The target was an integrase from an unclassified Streptomyces, possibly a single domain of it.

Target sequence: MSPIHLPGWGNSSLIERLAAGRRQRRIEAVPEPLRQAVVAFNASRMRAQDRARRAGTRPRSNHTLETALATLRDLAVFLVDERDENAWTLVDVDDVEAFLSTLPKGRKRRLTVLWQF

Starting binder sequence: MKKFDKLFDKFSGYMSDYEKKKFRKLLEQAIKEGSEESINRLLDFFDESGSPIFFIIAFLLWLIIKKLR

Folding the sequences together gives this model.
């Protein structure tokens, strides 16, 4: 039987399972010494989504969390590979500035246009 | 938190006056309260931006607050 036909895959839970897979892969790509903090962060964000859903308020989108995890993955890889740092407690403003300098300018998109509401 | 002040000053050029005021207020609440809820409000503020800078700031702040709890 193909995985597509497993119980629960033909409804909204499939979308959530695919999103969970994307989050897990992003977390697994975080270098091991830095990974647990990102795991805990993801769990905290998922609890916030669950609280909003239960309260009937707008939960944060899966895309936003996935983007945050991708950013933290890329930062963690940079810290290990380029700065030889393997603990979040070592990170300072110079590390963050150096990381941001590696990003394409288009990925630093302006905040002001998006936050009028 | 002197490290966060430096980071805020460095990147404040990406924010309007309204955004700076709102962000500083949320940051002060997060430091004062030291709760996941206060960090979540800060992250909600950044939700529509998608900016790597603010995801990084919020994560580092969350780590510090979590250790202070």
């Amino acid at each position: 039987m193909s995985p597509i036909h497993l119980p629960g895959w033909g409804n909204s839970s499939l979308i959530e399972r695919l999103a969970a897979g994307r989050r897990q892969r992003r977390i697994e790509a975080v270098p091991e010494p830095l990974r647990q903090a990102v795991v805990a962060f993801n769990a905290s964000r998922m609890r916030a989504q669950d609280r909003a859903r239960r309260a009937g308020t707008r939960p944060r989108s899966n895309h936003t969390l996935e983007t945050a995890l991708a950013t933290l993955r890329d930062l963690a890889v940079f810290l290990v590979d380029e700065r030889d740092e393997n603990a979040w407690t070592l990170v300072d403003v110079d590390d963050v500035e150096a990381f941001l300098s590696t990003l394409p300018k288009g990925r630093k998109r302006r905040l002001t246009v998006l936050w009028q509401f | 938190m002197k490290k966060f002040d430096k980071l805020f000053d460095k990147f404040s050029g990406y924010m309007s006056d309204y955004e700076k005021k709102k962000f500083r207020k949320l940051l002060e609440q997060a430091i004062k309260e030291g709760s996941e809820e206060s960090i979540n409000r800060l992250l909600d503020f950044f939700d529509e931006s998608g900016s790597p800078i603010f995801f990084i700031i919020a994560f580092l702040l969350w780590l510090i607050i979590k250790k202070l709890r």

All structures and binding outcomes described here were computed, and none was measured experimentally.

The first design changed binder Glu48 to Asp in helix 3, where the glutamate had no steady target contact. By the model, it was more likely to bind than the starting binder, and it became the baseline. Asp48 kept the negative charge on a shorter side chain but also lacked a steady contact, leaving the gain unexplained.

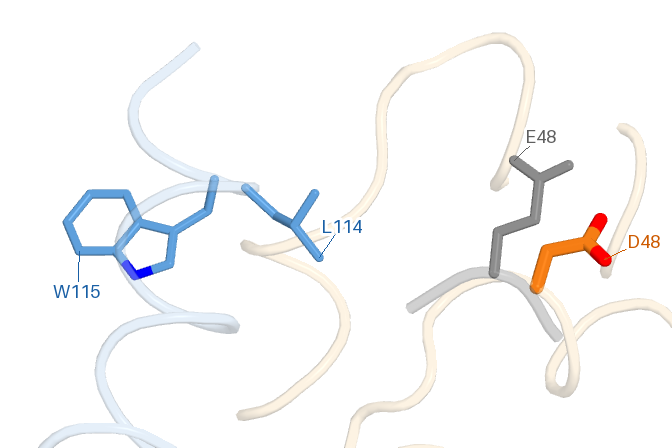
Glu48 to Asp near target Leu114 and Trp115, with the old side chain in gray, the new one in orange and target residues in blue. Each close-up shows one of several predicted models, with close polar atoms joined by dashes; some don't hold up in repeat predictions, and the text doesn't count them.

The next replacement was Ser49 to Gln, at another helix 3 position without lasting target contact. Binding was predicted to be more likely, and Gln49 was carried forward. It formed no steady contact itself, although binder Leu43 gained packing against target Phe41. Glutamine favors helices more than serine does and may have steadied this one.

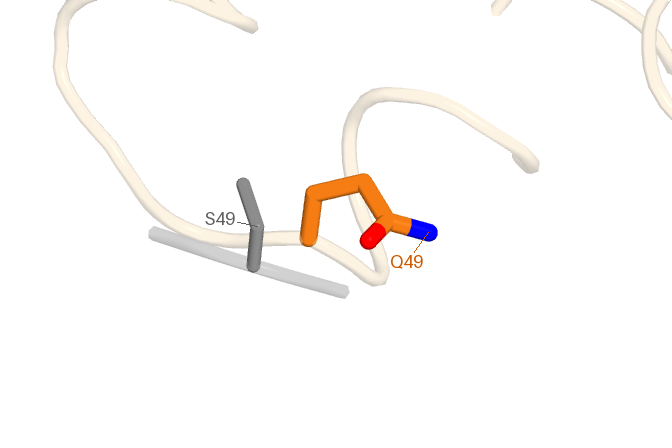
Ser49 to Gln, with no target residue near enough to draw.

In binder helix 1, Leu7 rested against target Val93 and Val96. Changing Leu7 to Phe made binding less likely in the model. The ring touched both valines and also target Asp92, so its extra bulk may have fitted this patch poorly.

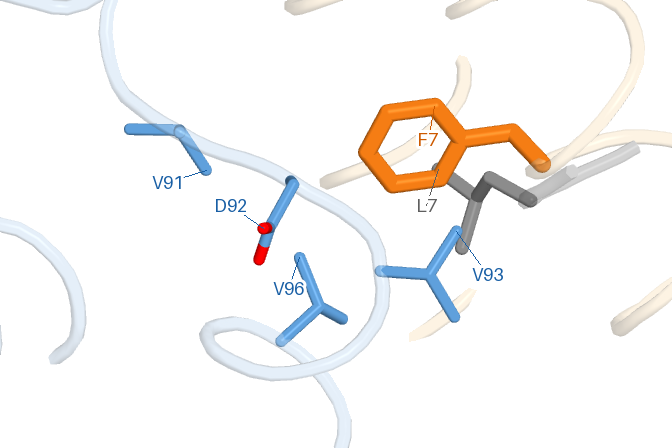
Leu7 to Phe with target Val91, Asp92, Val93 and Val96.

The same valine-facing position was then changed from Leu7 to Lys. The model judged this design far less likely to bind. Lysine touched target Val93 and hydrogen-bonded to the Val91 backbone, but no longer reached Val96. Despite some new contacts elsewhere, the salt bridge from binder Lys10 to target Glu97 disappeared, as did the hydrogen bond from binder Lys3 to the target Thr89 backbone. A charged side chain probably suited the nonpolar patch poorly.

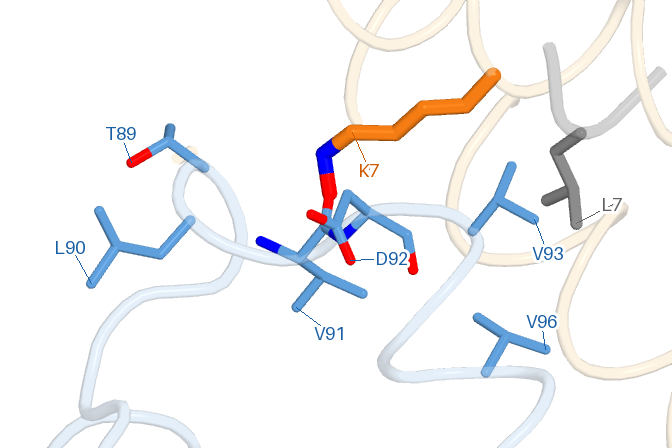
Leu7 to Lys with target Thr89 through Val93, and Val96.

Leu60 to Ala shortened a binder helix 4 residue that only grazed target Trp88, Val91 and Val96. Binding became far less likely, by the model. Alanine had no steady contact, and the binder shifted, losing salt bridges from its Asp47 to target Arg45 and from its Asp48, which had one in the baseline, to target Arg60. Leucine may have supported the binder's fold or its seating on the target.

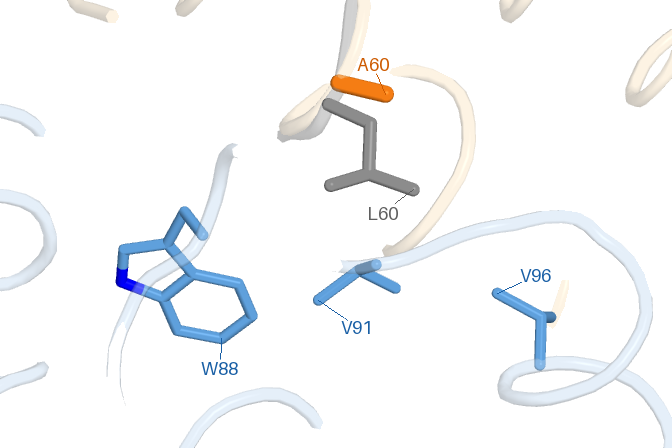
Leu60 to Ala with target Trp88, Val91 and Val96.

One design combined Ser51 to Glu with Trp62 to Phe. Binder Ser51 lay in a loop without steady target contact, while Trp62 in helix 4 lay against target Ala40, Phe41 and Ser44. The pair was predicted more likely to bind, and both replacements entered the baseline. Glu51 made no steady contact, and Phe62 kept the tryptophan's partners. Binder Glu36 gained a hydrogen bond to target Ser44 and packing against Ser44 and Arg47, while losing packing against Arg51. The smaller ring may have made room for this, but neither replacement was tested alone.

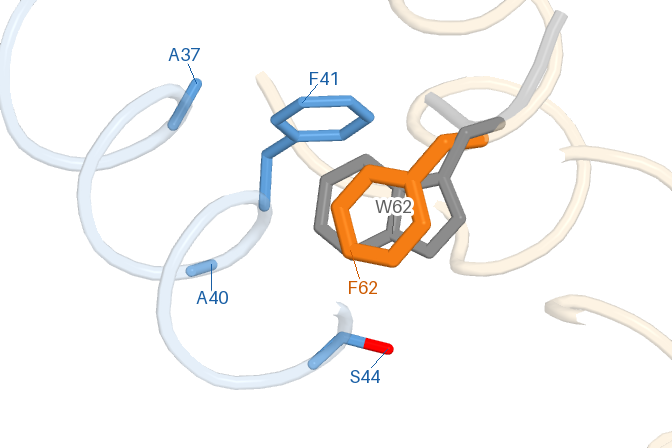
Trp62 to Phe with target Ala37, Ala40, Phe41 and Ser44.

Lys3 to Glu was paired with Ser38 to Ala. Binder Lys3 in helix 1 hydrogen-bonded to the target Thr89 backbone, and Ser38 in helix 3 had no steady contact. The model rated the result less likely to bind than the baseline. The binder moved, Glu3 merely brushed target Val93, and Ala38 remained without a partner. Glutamate cannot donate lysine's hydrogen bond, a plausible cause, although the two replacements were not separated.

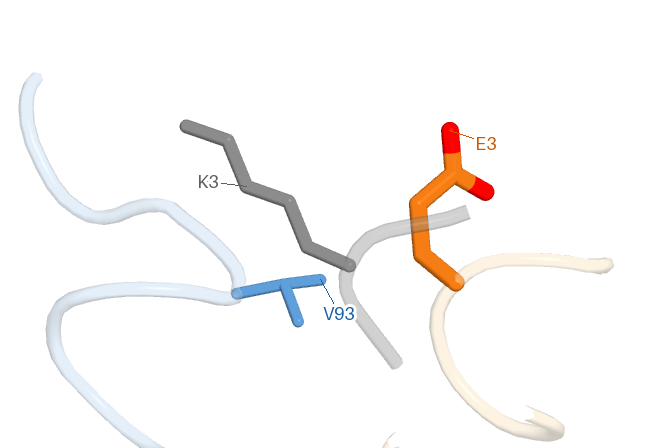
Lys3 to Glu near target Val93, with the old binder superimposed on the new pose.

Leu7 to Lys was tried on the updated baseline, where leucine still met target Val93 and Val96. This design was less likely to bind, by the model. Lysine retained only Val93, again suggesting that nonpolar coverage of both valines mattered.

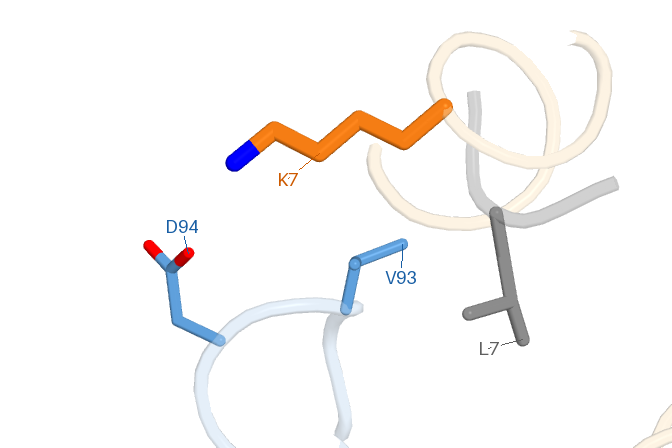
Leu7 to Lys near target Val93 and Asp94, with the old binder superimposed on the new pose.

Lys20 to Arg altered a binder helix 2 position with no steady target contact. The predicted likelihood of binding fell. Arg20 also had no partner. Binder Tyr14 gained target Leu114, while binder Lys10 and Phe11 lost target Val93 and Leu100, respectively. How the replacement produced these helix 1 changes was unclear.

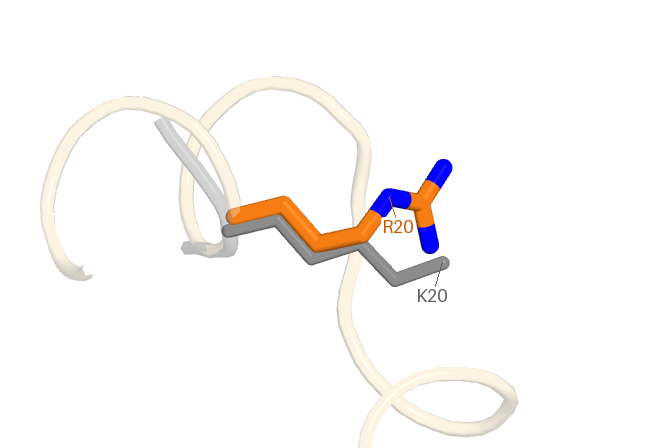
Lys20 to Arg, with no target residue close enough to show.

Another design joined Leu7 to Lys with Phe55 to Val. Leucine contacted the two target valines, and binder Phe55 in helix 4 lay against target Thr64, Thr67 and Ala68. Together the replacements left the binder less likely to bind in the model. In a shifted pose, Lys7 touched target Asp92 instead of the valines, and Val55 met target Ala68, Thr71 and Leu72. Binder Lys3, Lys10 and Phe11 all lost contacts, suggesting a loosened helix 1.

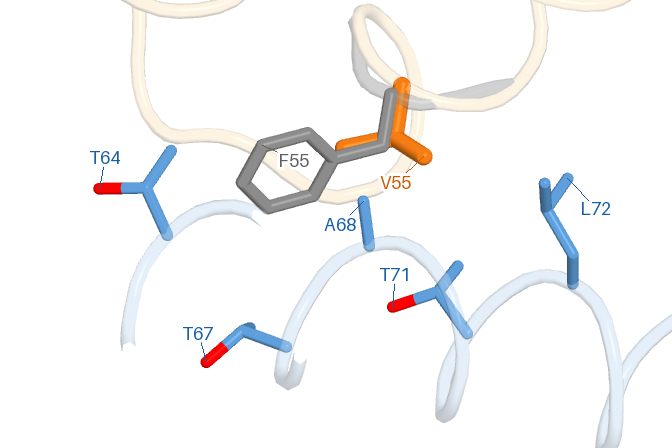
Phe55 to Val in the paired design, with target Thr64, Thr67, Ala68, Thr71 and Leu72.

Phe55 to Val was then made alone, removing the ring that touched target Thr64, Thr67 and Ala68. The model found it about as likely to bind as the baseline, which kept Phe55. Valine again met target Ala68, Thr71 and Leu72, while binder Ile56 lost Thr71. The new packing apparently compensated for the old, which pointed to Lys7 as the liability in the preceding pair.

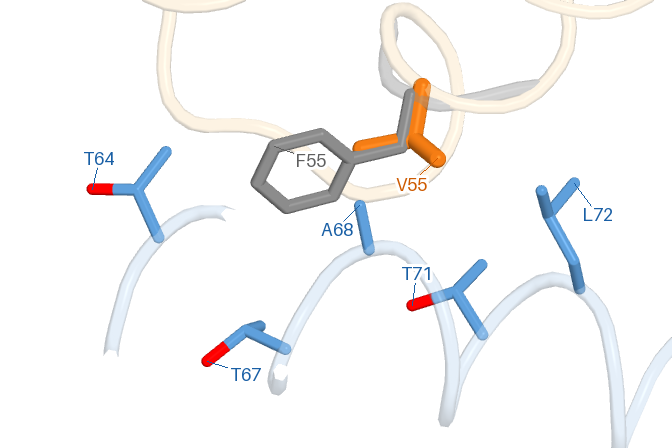
Phe55 to Val alone, with target Thr64, Thr67, Ala68, Thr71 and Leu72.

Leu63 to Val trimmed a binder helix 4 side chain that contacted target Ala37 and Trp88. The predicted likelihood of binding was essentially unchanged, and leucine was retained. Valine kept Trp88, while binder Leu68 picked up Ala37, perhaps making up for the shorter reach.

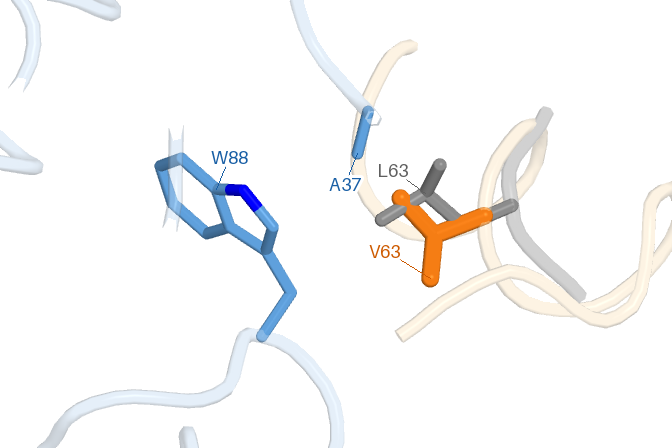
Leu63 to Val with target Ala37 and Trp88.

Leu7 to Lys was also combined with Tyr14 to Met in binder helix 1. Leucine covered target Val93 and Val96, whereas tyrosine had no steady contact. By the model, binding was less likely. Met14 reached target Leu111 and Leu114, but Lys7 had no steady partner, and binder Lys3 and Phe11 lost target Thr89 and Leu100. Any benefit from methionine evidently did not offset these losses.

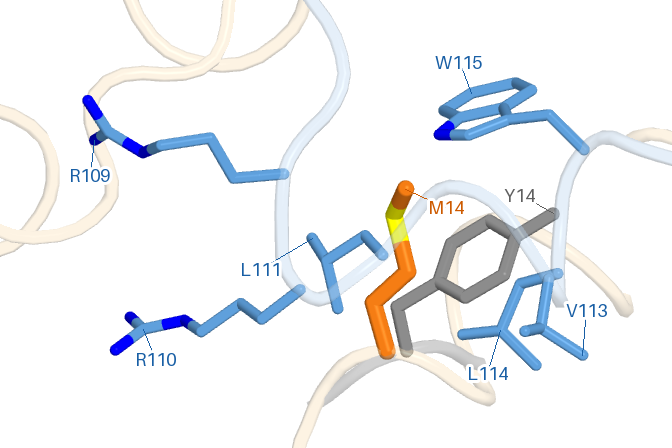
Tyr14 to Met with target Arg109, Arg110, Leu111, Val113, Leu114 and Trp115.

Phe59 to Tyr added a hydroxyl to a binder helix 4 ring surrounded by target Ala37, Val38, Phe41, Leu72 and Trp88. The design was predicted less likely to bind. Tyrosine kept these neighbors and hydrogen-bonded to Trp88, but the pose changed, and binder Lys3, Lys10 and Leu63 lost contacts. Fitting a polar group into this nonpolar pocket probably cost more than the hydrogen bond returned.

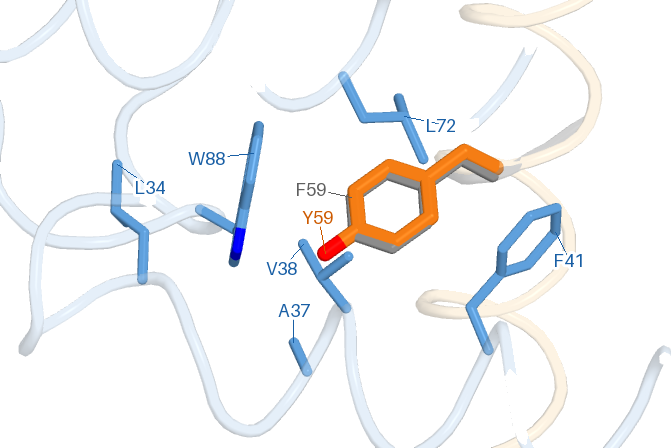
Phe59 to Tyr with target Leu34, Ala37, Val38, Phe41, Leu72 and Trp88.

A further design paired Leu7 to Lys, at the target valines, with Asp9 to Glu, at a binder helix 1 position lacking steady contact. The model placed it as less likely to bind. Lys7 touched target Val93 and hydrogen-bonded to the Val91 backbone, while Glu9 found no partner. Binder Lys3, Lys10 and Phe11 again lost contacts, consistent with lysine unsettling this helix.

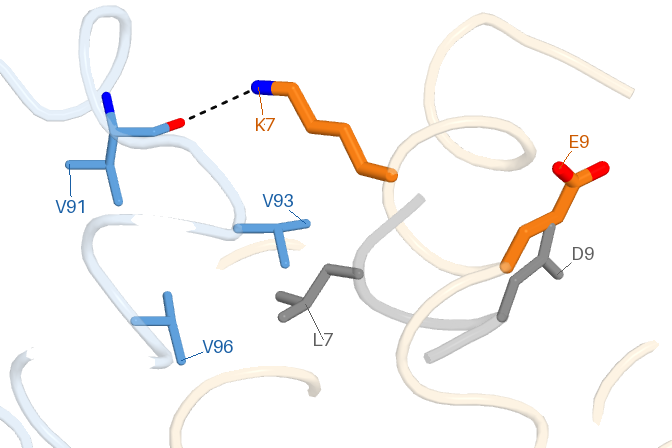
Leu7 to Lys and Asp9 to Glu, with target Val91, Val93 and Val96.

Pro52 to Ala was combined with Phe55 to Val in binder helix 4. Proline rested on target Leu103, and phenylalanine on target Thr64, Thr67 and Ala68. Binding was predicted to be about as likely as before, so the baseline stood. Ala52 only skimmed target Thr71 and Leu103, and Val55 repacked as it had alone. Close packing by proline therefore appeared dispensable in this setting.

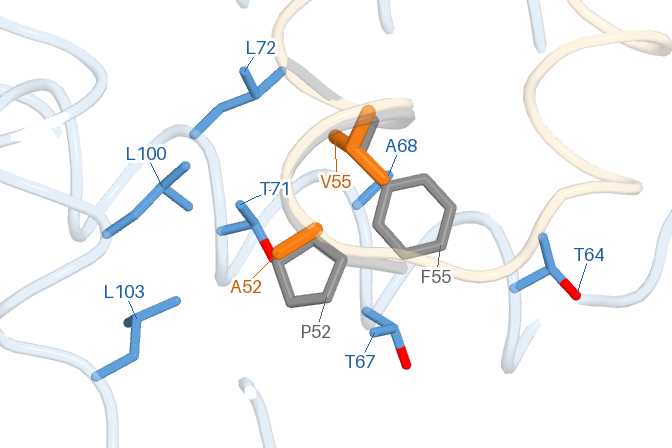
Pro52 to Ala and Phe55 to Val, with target Thr64, Thr67, Ala68, Thr71, Leu72, Leu100 and Leu103.

The best design carried Glu48 to Asp, Ser49 to Gln, Ser51 to Glu and Trp62 to Phe. By the model, it was far more likely to bind than the starting binder, and its interface was predicted with confidence.

Final binder sequence: MKKFDKLFDKFSGYMSDYEKKKFRKLLEQAIKEGSEESINRLLDFFDDQGEPIFFIIAFLLFLIIKKLR

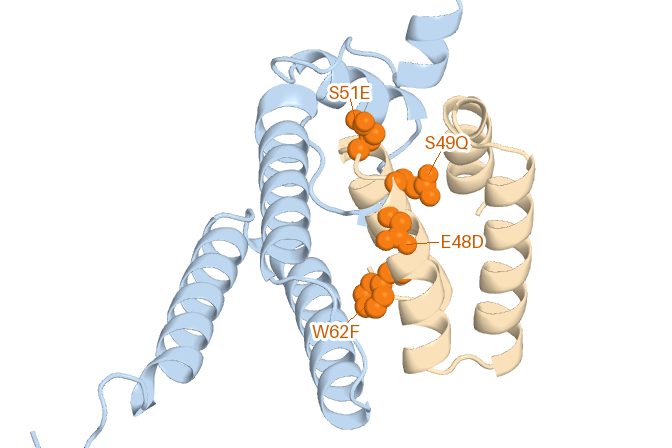
The final complex, with the target in pale blue, the binder in pale orange and the changed side chains as orange spheres.

Overall, the predictions favored a nonpolar binder helix 4, with Phe59 in the pocket lined by target Phe41, Leu72 and Trp88, a bulky Leu60 beside it, and an aromatic residue at 62. Binder Ile53 and Ile56, never varied, extended this surface to target Leu100, Leu75, Val96 and Phe99. Positions 52, 55 and 63 tolerated smaller nonpolar side chains.

In binder helix 1, the predictions favored Leu7 against target Val93 and Val96, accompanied by Lys3 at the target Thr89 backbone, Lys10 at Glu97 and Phe11 at Leu100. Helix 3 supplied acidic partners for the target's arginines: binder Glu36 for Arg47 and Arg51, Asp44 and Asp47 for Arg45 and Arg60, and Asp48 for Arg60. The predictions disfavored lysine or phenylalanine at binder position 7, tyrosine at 59, alanine at 60 and arginine at 20, and possibly glutamate at 3. A new hydrogen bond did not rescue a design that placed a polar group against a nonpolar part of this target.